# A nanobody against a DprA winged helix domain

The target was a DprA winged helix domain-containing protein from candidate division MSBL1, possibly just one domain of it. All structures and effects on binding described here came from computation, and none was tested in an assay.

Target: MIDVNREERENRITEIMTKMANDLEENGPLSLTEMSKPYREENEMGPCLIAFSRLEAEGLIVQKPNGKWKISQR

Starting nanobody: QVQLQESGGGLVQAGGSLRLSCAASGYTFSIFIRGWYRQAPGKEREFVAAILRSGETNYADSVKGRFTISRDNAKNTVYLQMNSLKPEDTAVYYCAAVTRSINAEMYWGQGTQVTVSS

This is the structural model for those sequences.
Amino acid sequence: MIDVNREERENRITEIMTKMANDLEENGPLSLTEMSKPYREENEMGPCLIAFSRLEAEGLIVQKPNGKWKISQR
Amino acid sequence: QVQLQESGGGLVQAGGSLRLSCAASGYTFSIFIRGWYRQAPGKEREFVAAILRSGETNYADSVKGRFTISRDNAKNTVYLQMNSLKPEDTAVYYCAAVTRSINAEMYWGQGTQVTVSS
């Protein structure tokens, strides 16, 4: 049985993952502070940090030695 | 499978300081991000600070320069040093952790009350 509130949270996390990946593709490398700014302003840091962790765990983003993040080489 | 326990809350006068602690237990290998959130009565829970496994930190604008997040990896503990406290900082403070996983989730502690009197 699907929890509607969980599905809505998961959809938003997935949406943020896409947005963060696109931001890094177009504007990277970026720090977490830079990437997370829109989500801090909208009180969505929870979903933002979850999305960020999933991107990292999937190997889609990687941290440079200077601390900024970029899209991973495939 | 991650349990978080906060401590260090209390009553403090404006301008004062407090240090919150959050000990993690359970499957702590999985933790990628640790942080603090707060919720004042009648308001939404809001982000305060986070620290990544790498040591990178991030702060809400309202606390930057006054609050410092830090960690002790050997103790699986994260800290929030709160200086120059204002009545507006009064809230229940929650420790949080995000796992490193393609199915990452956020885990929450029970919360600790911080009350700043004017």

Numbering runs sequentially along each chain, without an antibody scheme. The starting design lay along the target helix spanning Gly46 to Glu58, which it covered with CDR1 and CDR3. CDR2 reached the target's Leu32, Thr33 and Trp69, while the framework met its Arg40, Asn43 and Met45. Each mutant was made from, and compared with, the best design so far, called the baseline. Edited residues always belong to the binder.

## 1. I33M, A50L and I102L

Ile33 rested against target Leu49, Ala50 grazed it, and Ile102 lay on target Ala57 and Glu58. The mutant ranked far worse. Met33 and Leu102 kept those partners and Leu50 pressed against target Leu32 and Leu49, but CDR2 lost hydrogen bonds to target Ser36 and Trp69. Added bulk may have disturbed the fit.

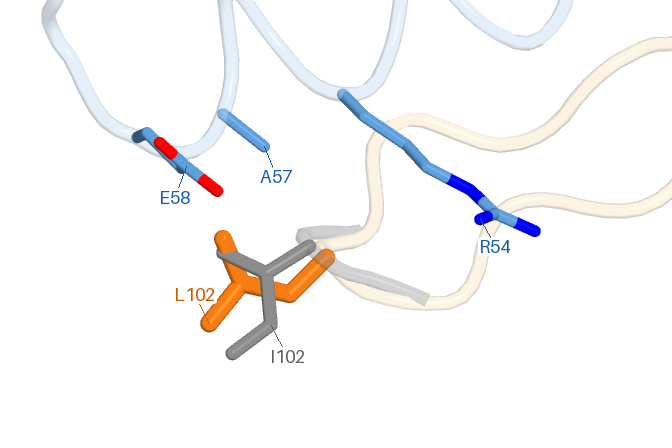
I102L beside target Arg54, Ala57 and Glu58, with the old side chain gray, the new one orange and target residues blue. Here and below, any dashes link polar atoms that lie close in one sampled model; some don't hold up in repeat predictions, and the text doesn't count them.

## 2. S54M, R100Y and M106E

Ser54 brushed target Gln63, Arg100 formed a salt bridge with target Glu56, and Met106 touched target Gly46 and Ile50. The calculation favored this mutant, which became the baseline. Met54 lay against target Trp69, while Tyr100 covered target Glu56 and Ala57 and hydrogen-bonded to the former. Glu106 kept the Ile50 contact and paired with target Arg9. Both nonpolar contact and charge pairing may have contributed.

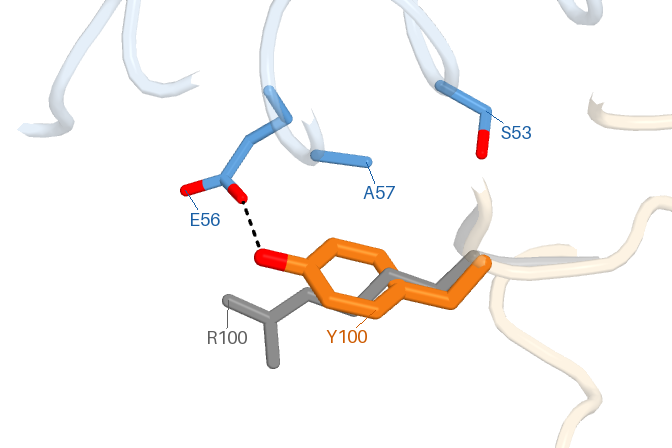
R100Y near target Ser53, Glu56 and Ala57.

## 3. M54Y, T99N and I102Y

Met54 touched target Trp69, the Thr99 backbone bonded to target Ser53, and Ile102 covered target Ala57 and Glu58. Together the edits were predicted to be harmful. Tyr54 and Tyr102 turned to target Glu56 and Glu10 respectively, and Asn99 had no lasting partner. The new contacts apparently did not compensate for the old.

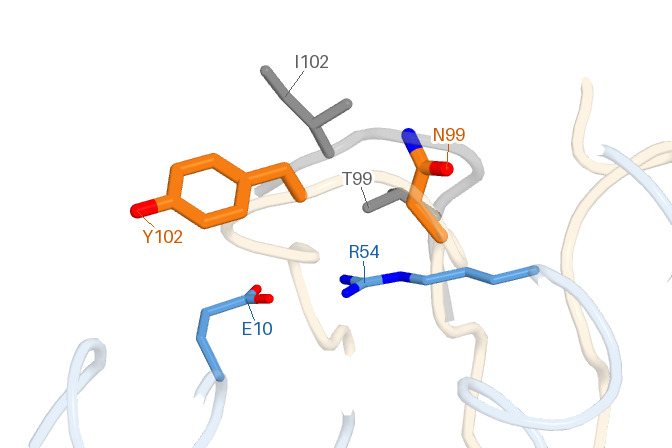
I102Y and T99N with target Glu10 and Arg54.

## 4. N103Q and A104F

Asn103 skimmed target Arg54, to which Ala104 made a backbone hydrogen bond. A much weaker binder was expected. Both new residues bonded to target Arg6, and Phe104 lay against target Ile50 and Arg54, but the pose shifted and binder Phe32 lost its contacts. The ring may have needed more room than the original pose allowed.

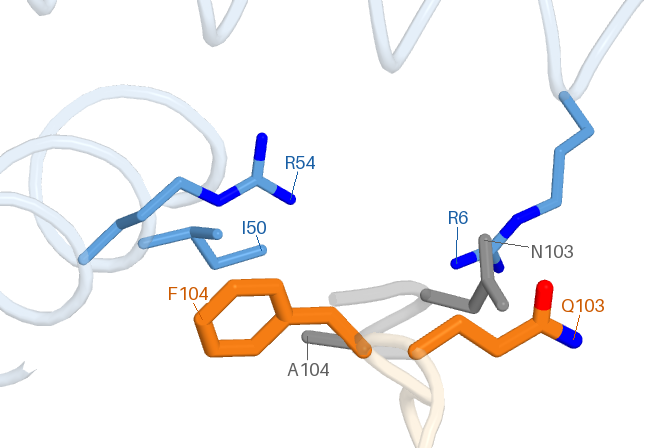
A104F and N103Q with target Arg6, Ile50 and Arg54.

## 5. F32L, Y59Q and Y100F

Phe32 lay across target Phe52, Ser53 and Glu56, Tyr59 grazed target Arg40, and Tyr100 hydrogen-bonded to target Glu56. This combination ranked worse. Leu32 no longer reached that glutamate, Phe100 lacked the hydroxyl to bond with it, and Gln59 stayed peripheral. No single loss could be assigned the blame.

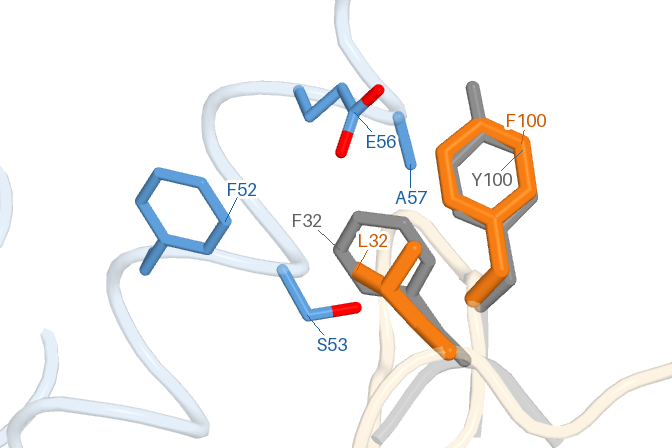
Y100F and F32L with target Phe52, Ser53, Glu56 and Ala57.

## 6. F32S

Serine replaced the ring that covered target Phe52, Ser53 and Glu56. The edit was predicted to be harmless, with no real gain, and was not kept. Ser32 hydrogen-bonded to target Ser53. At target Glu56, a salt bridge from binder Arg53 appeared as the Tyr100 hydrogen bond vanished. Polar contacts seemed able to stand in for the ring.

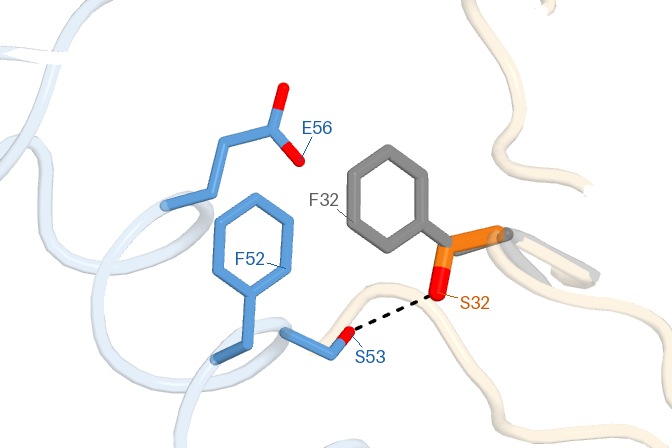
F32S beside target Phe52, Ser53 and Glu56.

## 7. Y59F, V98I and E106W

Tyr59 sat at the edge of target Arg40, Val98 touched target Leu49 and Ile50, and Glu106 paired with target Arg9. The calculation strongly disfavored the mutant. Phe59 remained marginal, Ile98 lost Leu49, and Trp106 lay on target Gly46 and Ile50 without the salt bridge. Binder Thr99 also lost its bond to target Ser53, suggesting that larger residues had displaced CDR3.

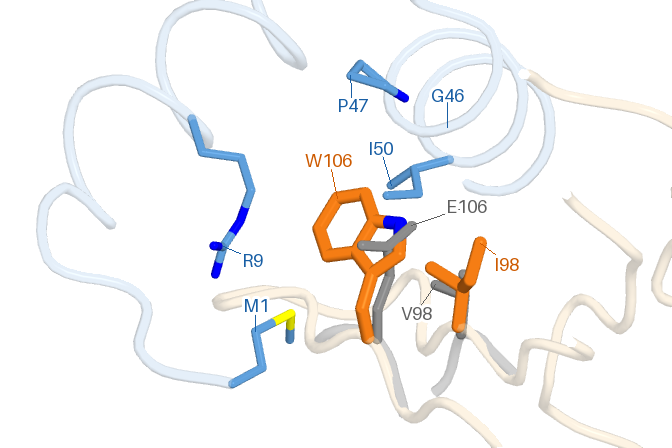
E106W and V98I with target Arg9, Gly46 and Ile50.

## 8. A104D

Ala104 contributed a backbone hydrogen bond to target Arg54. With aspartate there, the design ranked far worse. No reliable binding arrangement emerged, so new contacts could not be read. Despite the nearby arginine, this site may accommodate a small side chain more easily than a larger or charged one.

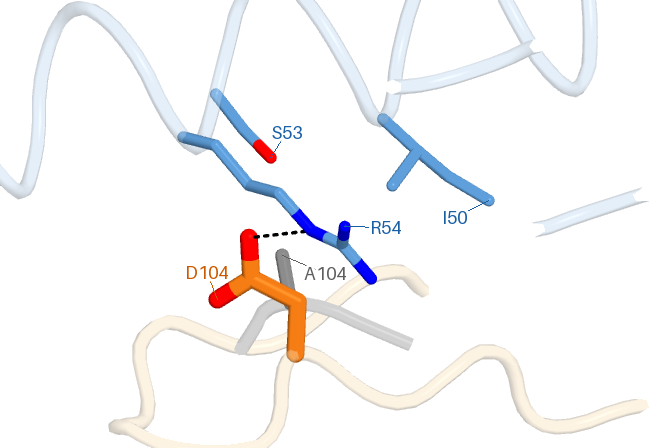
A104D near target Ile50, Ser53 and Arg54.

## 9. L52P

Leu52 nestled against target Leu32 and Phe52. The ranking hardly moved, and the baseline stayed. Pro52 only grazed target Leu32, but binder Glu56 gained hydrogen bonds to target Ser31 and Thr33, perhaps offsetting the lost nonpolar contact.

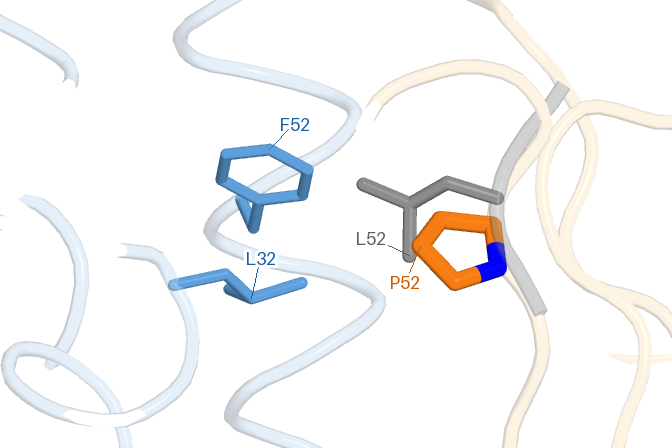
L52P beside target Leu32 and Phe52.

## 10. E56T, Y100L and E106G

Binder Glu56 bonded to the backbone of target Leu32, Tyr100 to target Glu56, and Glu106 paired with target Arg9. The edits were predicted to be very harmful. The mutant could not be placed with confidence, plausibly because polar anchors in CDR2 and CDR3 had been removed together.

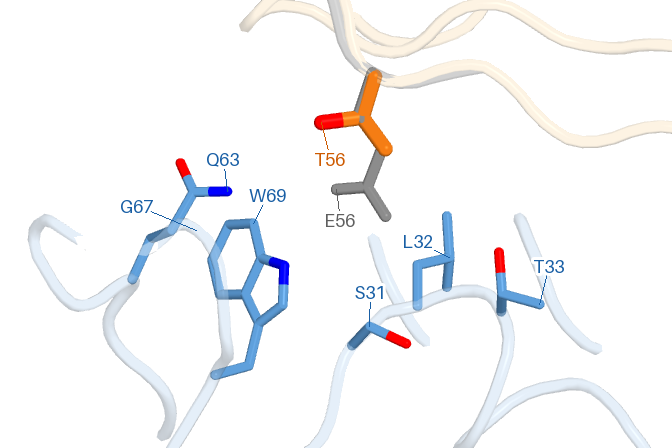
E56T overlaid on the baseline pose, with target Leu32, Thr33, Gln63 and Trp69.

## 11. V98L

Val98 fitted against target Leu49 and Ile50. This conservative edit gave what was expected to be a far weaker binder. Leu98 left both partners and merely brushed target Gly46, while binder Asn58 and Tyr100 lost hydrogen bonds. Since the isoleucine mutant had also fared badly, the site probably suited valine's compact shape.

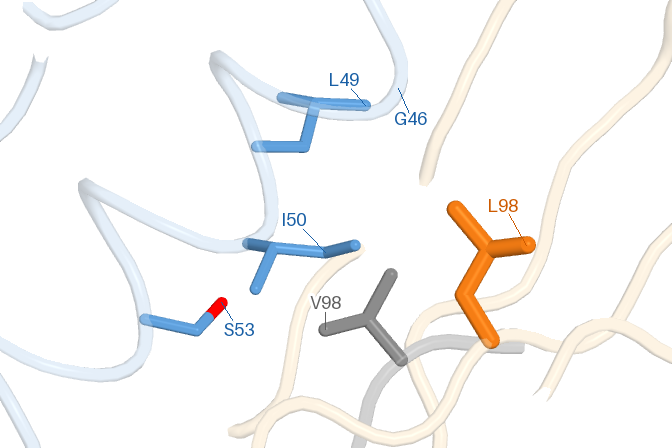
V98L with target Gly46, Leu49, Ile50 and Ser53.

## 12. T99L and Y100K

The Thr99 backbone bonded to target Ser53, and Tyr100 covered target Glu56 and Ala57. The pair was disfavored by the calculation. Leu99 kept the backbone bond and Lys100 formed a salt bridge with that glutamate, but binder Val98 lost target Leu49. An exposed charge pair may have been worth less than close hydrophobic contact.

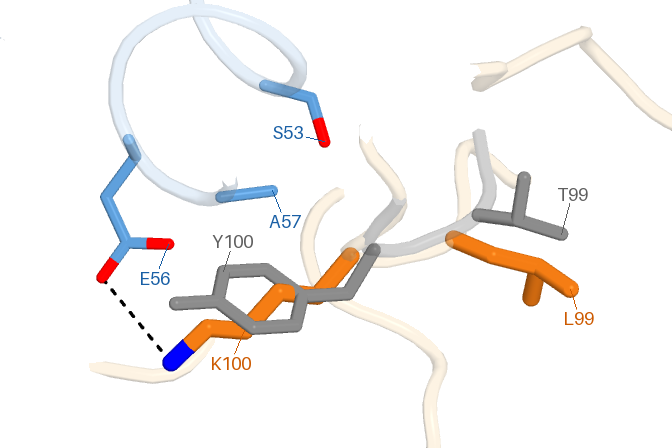
Y100K and T99L with target Ser53, Glu56 and Ala57.

## 13. A50G, T99N and S101N

Ala50 lightly touched target Leu49, Thr99 bonded to target Ser53, and Ser101 skimmed target Ser53, Arg54 and Ala57. The mutant ranked far below the baseline. Its placement was too uncertain for contacts to explain why, although T99N had already appeared in another disfavored mutant.

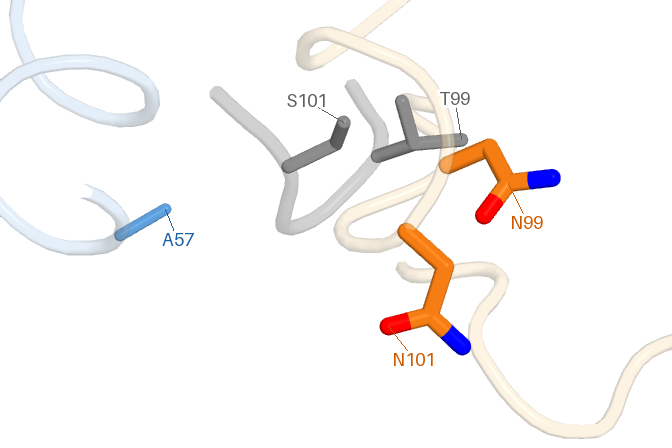
S101N and T99N overlaid on the baseline pose, with target Ala57.

## 14. L52N, Y100D and S101L

Leu52 touched target Leu32 and Phe52, Tyr100 lay on target Glu56 and Ala57, and Ser101 hovered near the same helix. Much weaker binding was predicted. Leu101 engaged target Ser53 and Arg54, but Asn52 kept little contact, Asp100 held none, and binder Ile102 lost its partners. Repulsion between Asp100 and target Glu56 may have contributed.

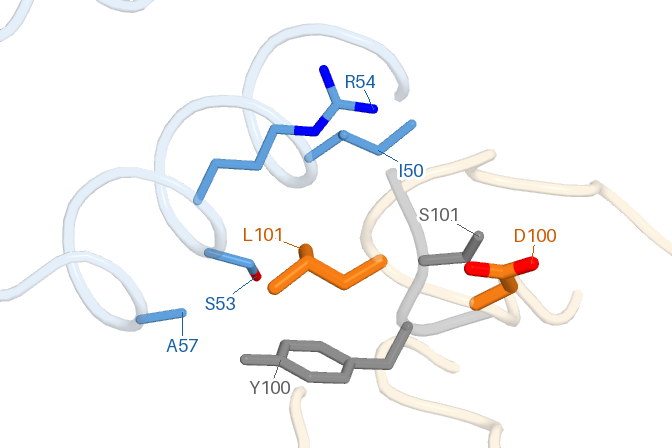
S101L and Y100D with target Ser53, Arg54 and Ala57.

## 15. F32L and N58D

Phe32 covered target Phe52, Ser53 and Glu56, while Asn58 hydrogen-bonded to target Thr33 and Ser36. The mutant ranked better and became the baseline. Asp58 kept those bonds, settled against target Leu32 and Thr33, and added a salt bridge to target Arg40. Binder Leu32 retained only Phe52 and Ser53, and Tyr100 lost its hydrogen bond. The new charge pair was the likelier source of the gain, though N58D was never tried alone.

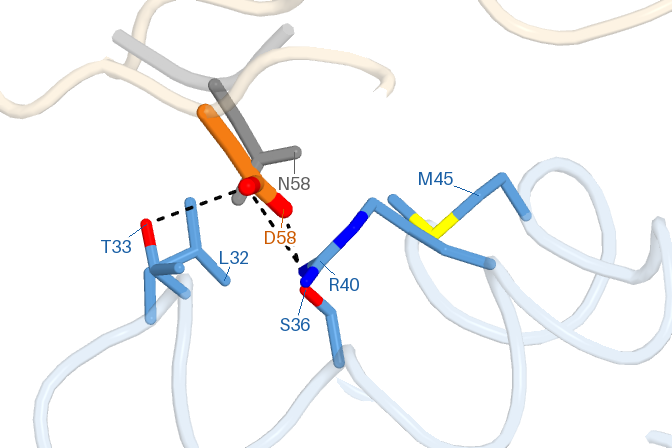
N58D among target Leu32, Thr33, Ser36 and Arg40.

## 16. D58W, Y59Q and N103W

Asp58 linked target Thr33, Ser36 and Arg40, whereas Tyr59 and Asn103 only grazed target Arg40 and Arg54 respectively. The calculation heavily disfavored these edits. No dependable pose was found. Tryptophan at 58 could not make the salt bridge and may have crowded this polar site.

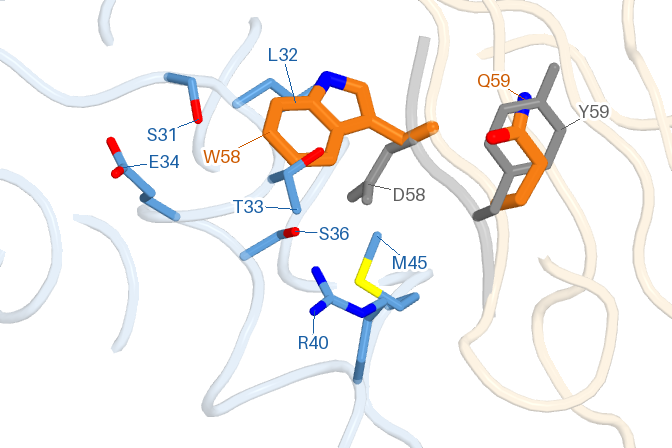
D58W and Y59Q overlaid on the baseline pose, with target Thr33, Ser36 and Arg40.

## 17. E56Q and S101G

Binder Glu56 bonded to target Gln63, Trp69 and the Leu32 backbone, while Ser101 made only glancing contact with the helix. The result ranked far worse. Gln56 kept Gln63 and Trp69 but lost Leu32. Gly101 stayed marginal, and neighboring Tyr100 lost its target contacts. The missing carboxylate, a more flexible CDR3, or both could have been responsible.

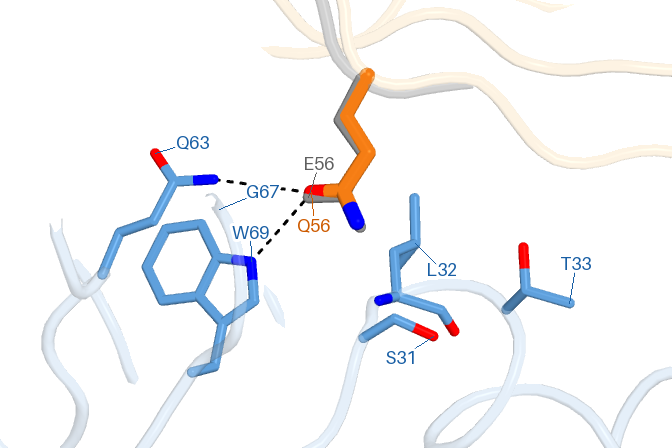
E56Q with target Leu32, Gln63 and Trp69.

## 18. R34M

Arg34, in CDR1, had no persistent contact with the target. Its replacement was predicted to be helpful and entered the baseline. Met34 made no lasting contact either, so the interface did not explain the gain. A nonpolar side chain may have sat better within the nanobody itself.

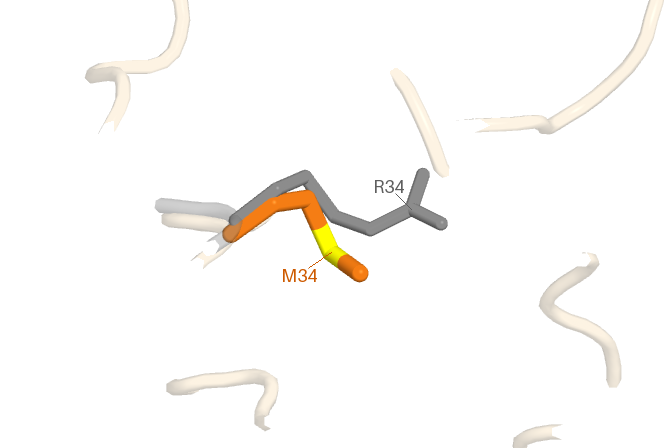
R34M, with no target residue close enough to be drawn.

## 19. S101N

Ser101 skimmed target Ser53, Arg54 and Ala57. The mutant ranked about level with the baseline and was not adopted. Asn101 made the same light contacts, suggesting that the same edit had not been the main liability in mutant 13.

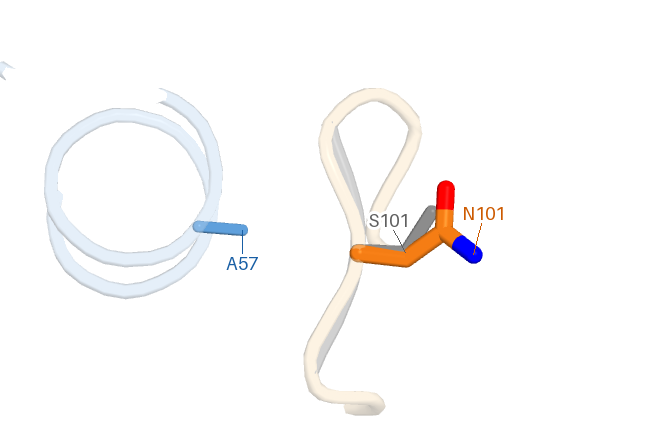
S101N near target Ala57.

## The final design and the target's preferences

The best design was mutant 18, carrying F32L, R34M, S54M, N58D, R100Y and M106E. It ranked far better than the start, and its interface was predicted with confidence.

Final nanobody: QVQLQESGGGLVQAGGSLRLSCAASGYTFSILIMGWYRQAPGKEREFVAAILRMGETDYADSVKGRFTISRDNAKNTVYLQMNSLKPEDTAVYYCAAVTYSINAEEYWGQGTQVTVSS

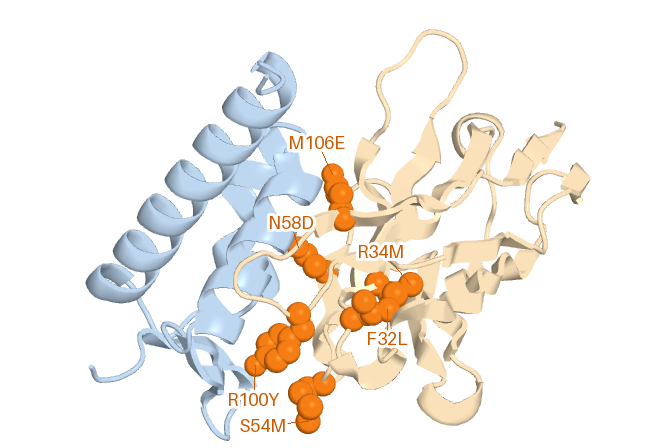
The final complex, with the target pale blue, the binder pale orange and side chains that differ from the start as orange spheres.

The predictions favored compact residues along the target's 46–58 helix, above all binder Val98 against Leu49 and Ile50, and Ala104 beside Arg54. Binder Ile33, Tyr100 and Ile102 extended the nonpolar cover. Around it, they favored designs with acidic side chains: Asp58 facing target Arg40, Glu106 facing target Arg9, and Glu56 at the target's Leu32 backbone. The evidence for these acids came from combined edits. Framework contacts with target Arg40 to Gly46 persisted, and methionine was preferred to arginine at binder position 34.

Binder positions 32, 52 and 101 each tolerated a substitution. The predictions argued against enlarging Val98 or Ala104, removing the acidic anchors, or placing an acid at 100 opposite the target's Glu56.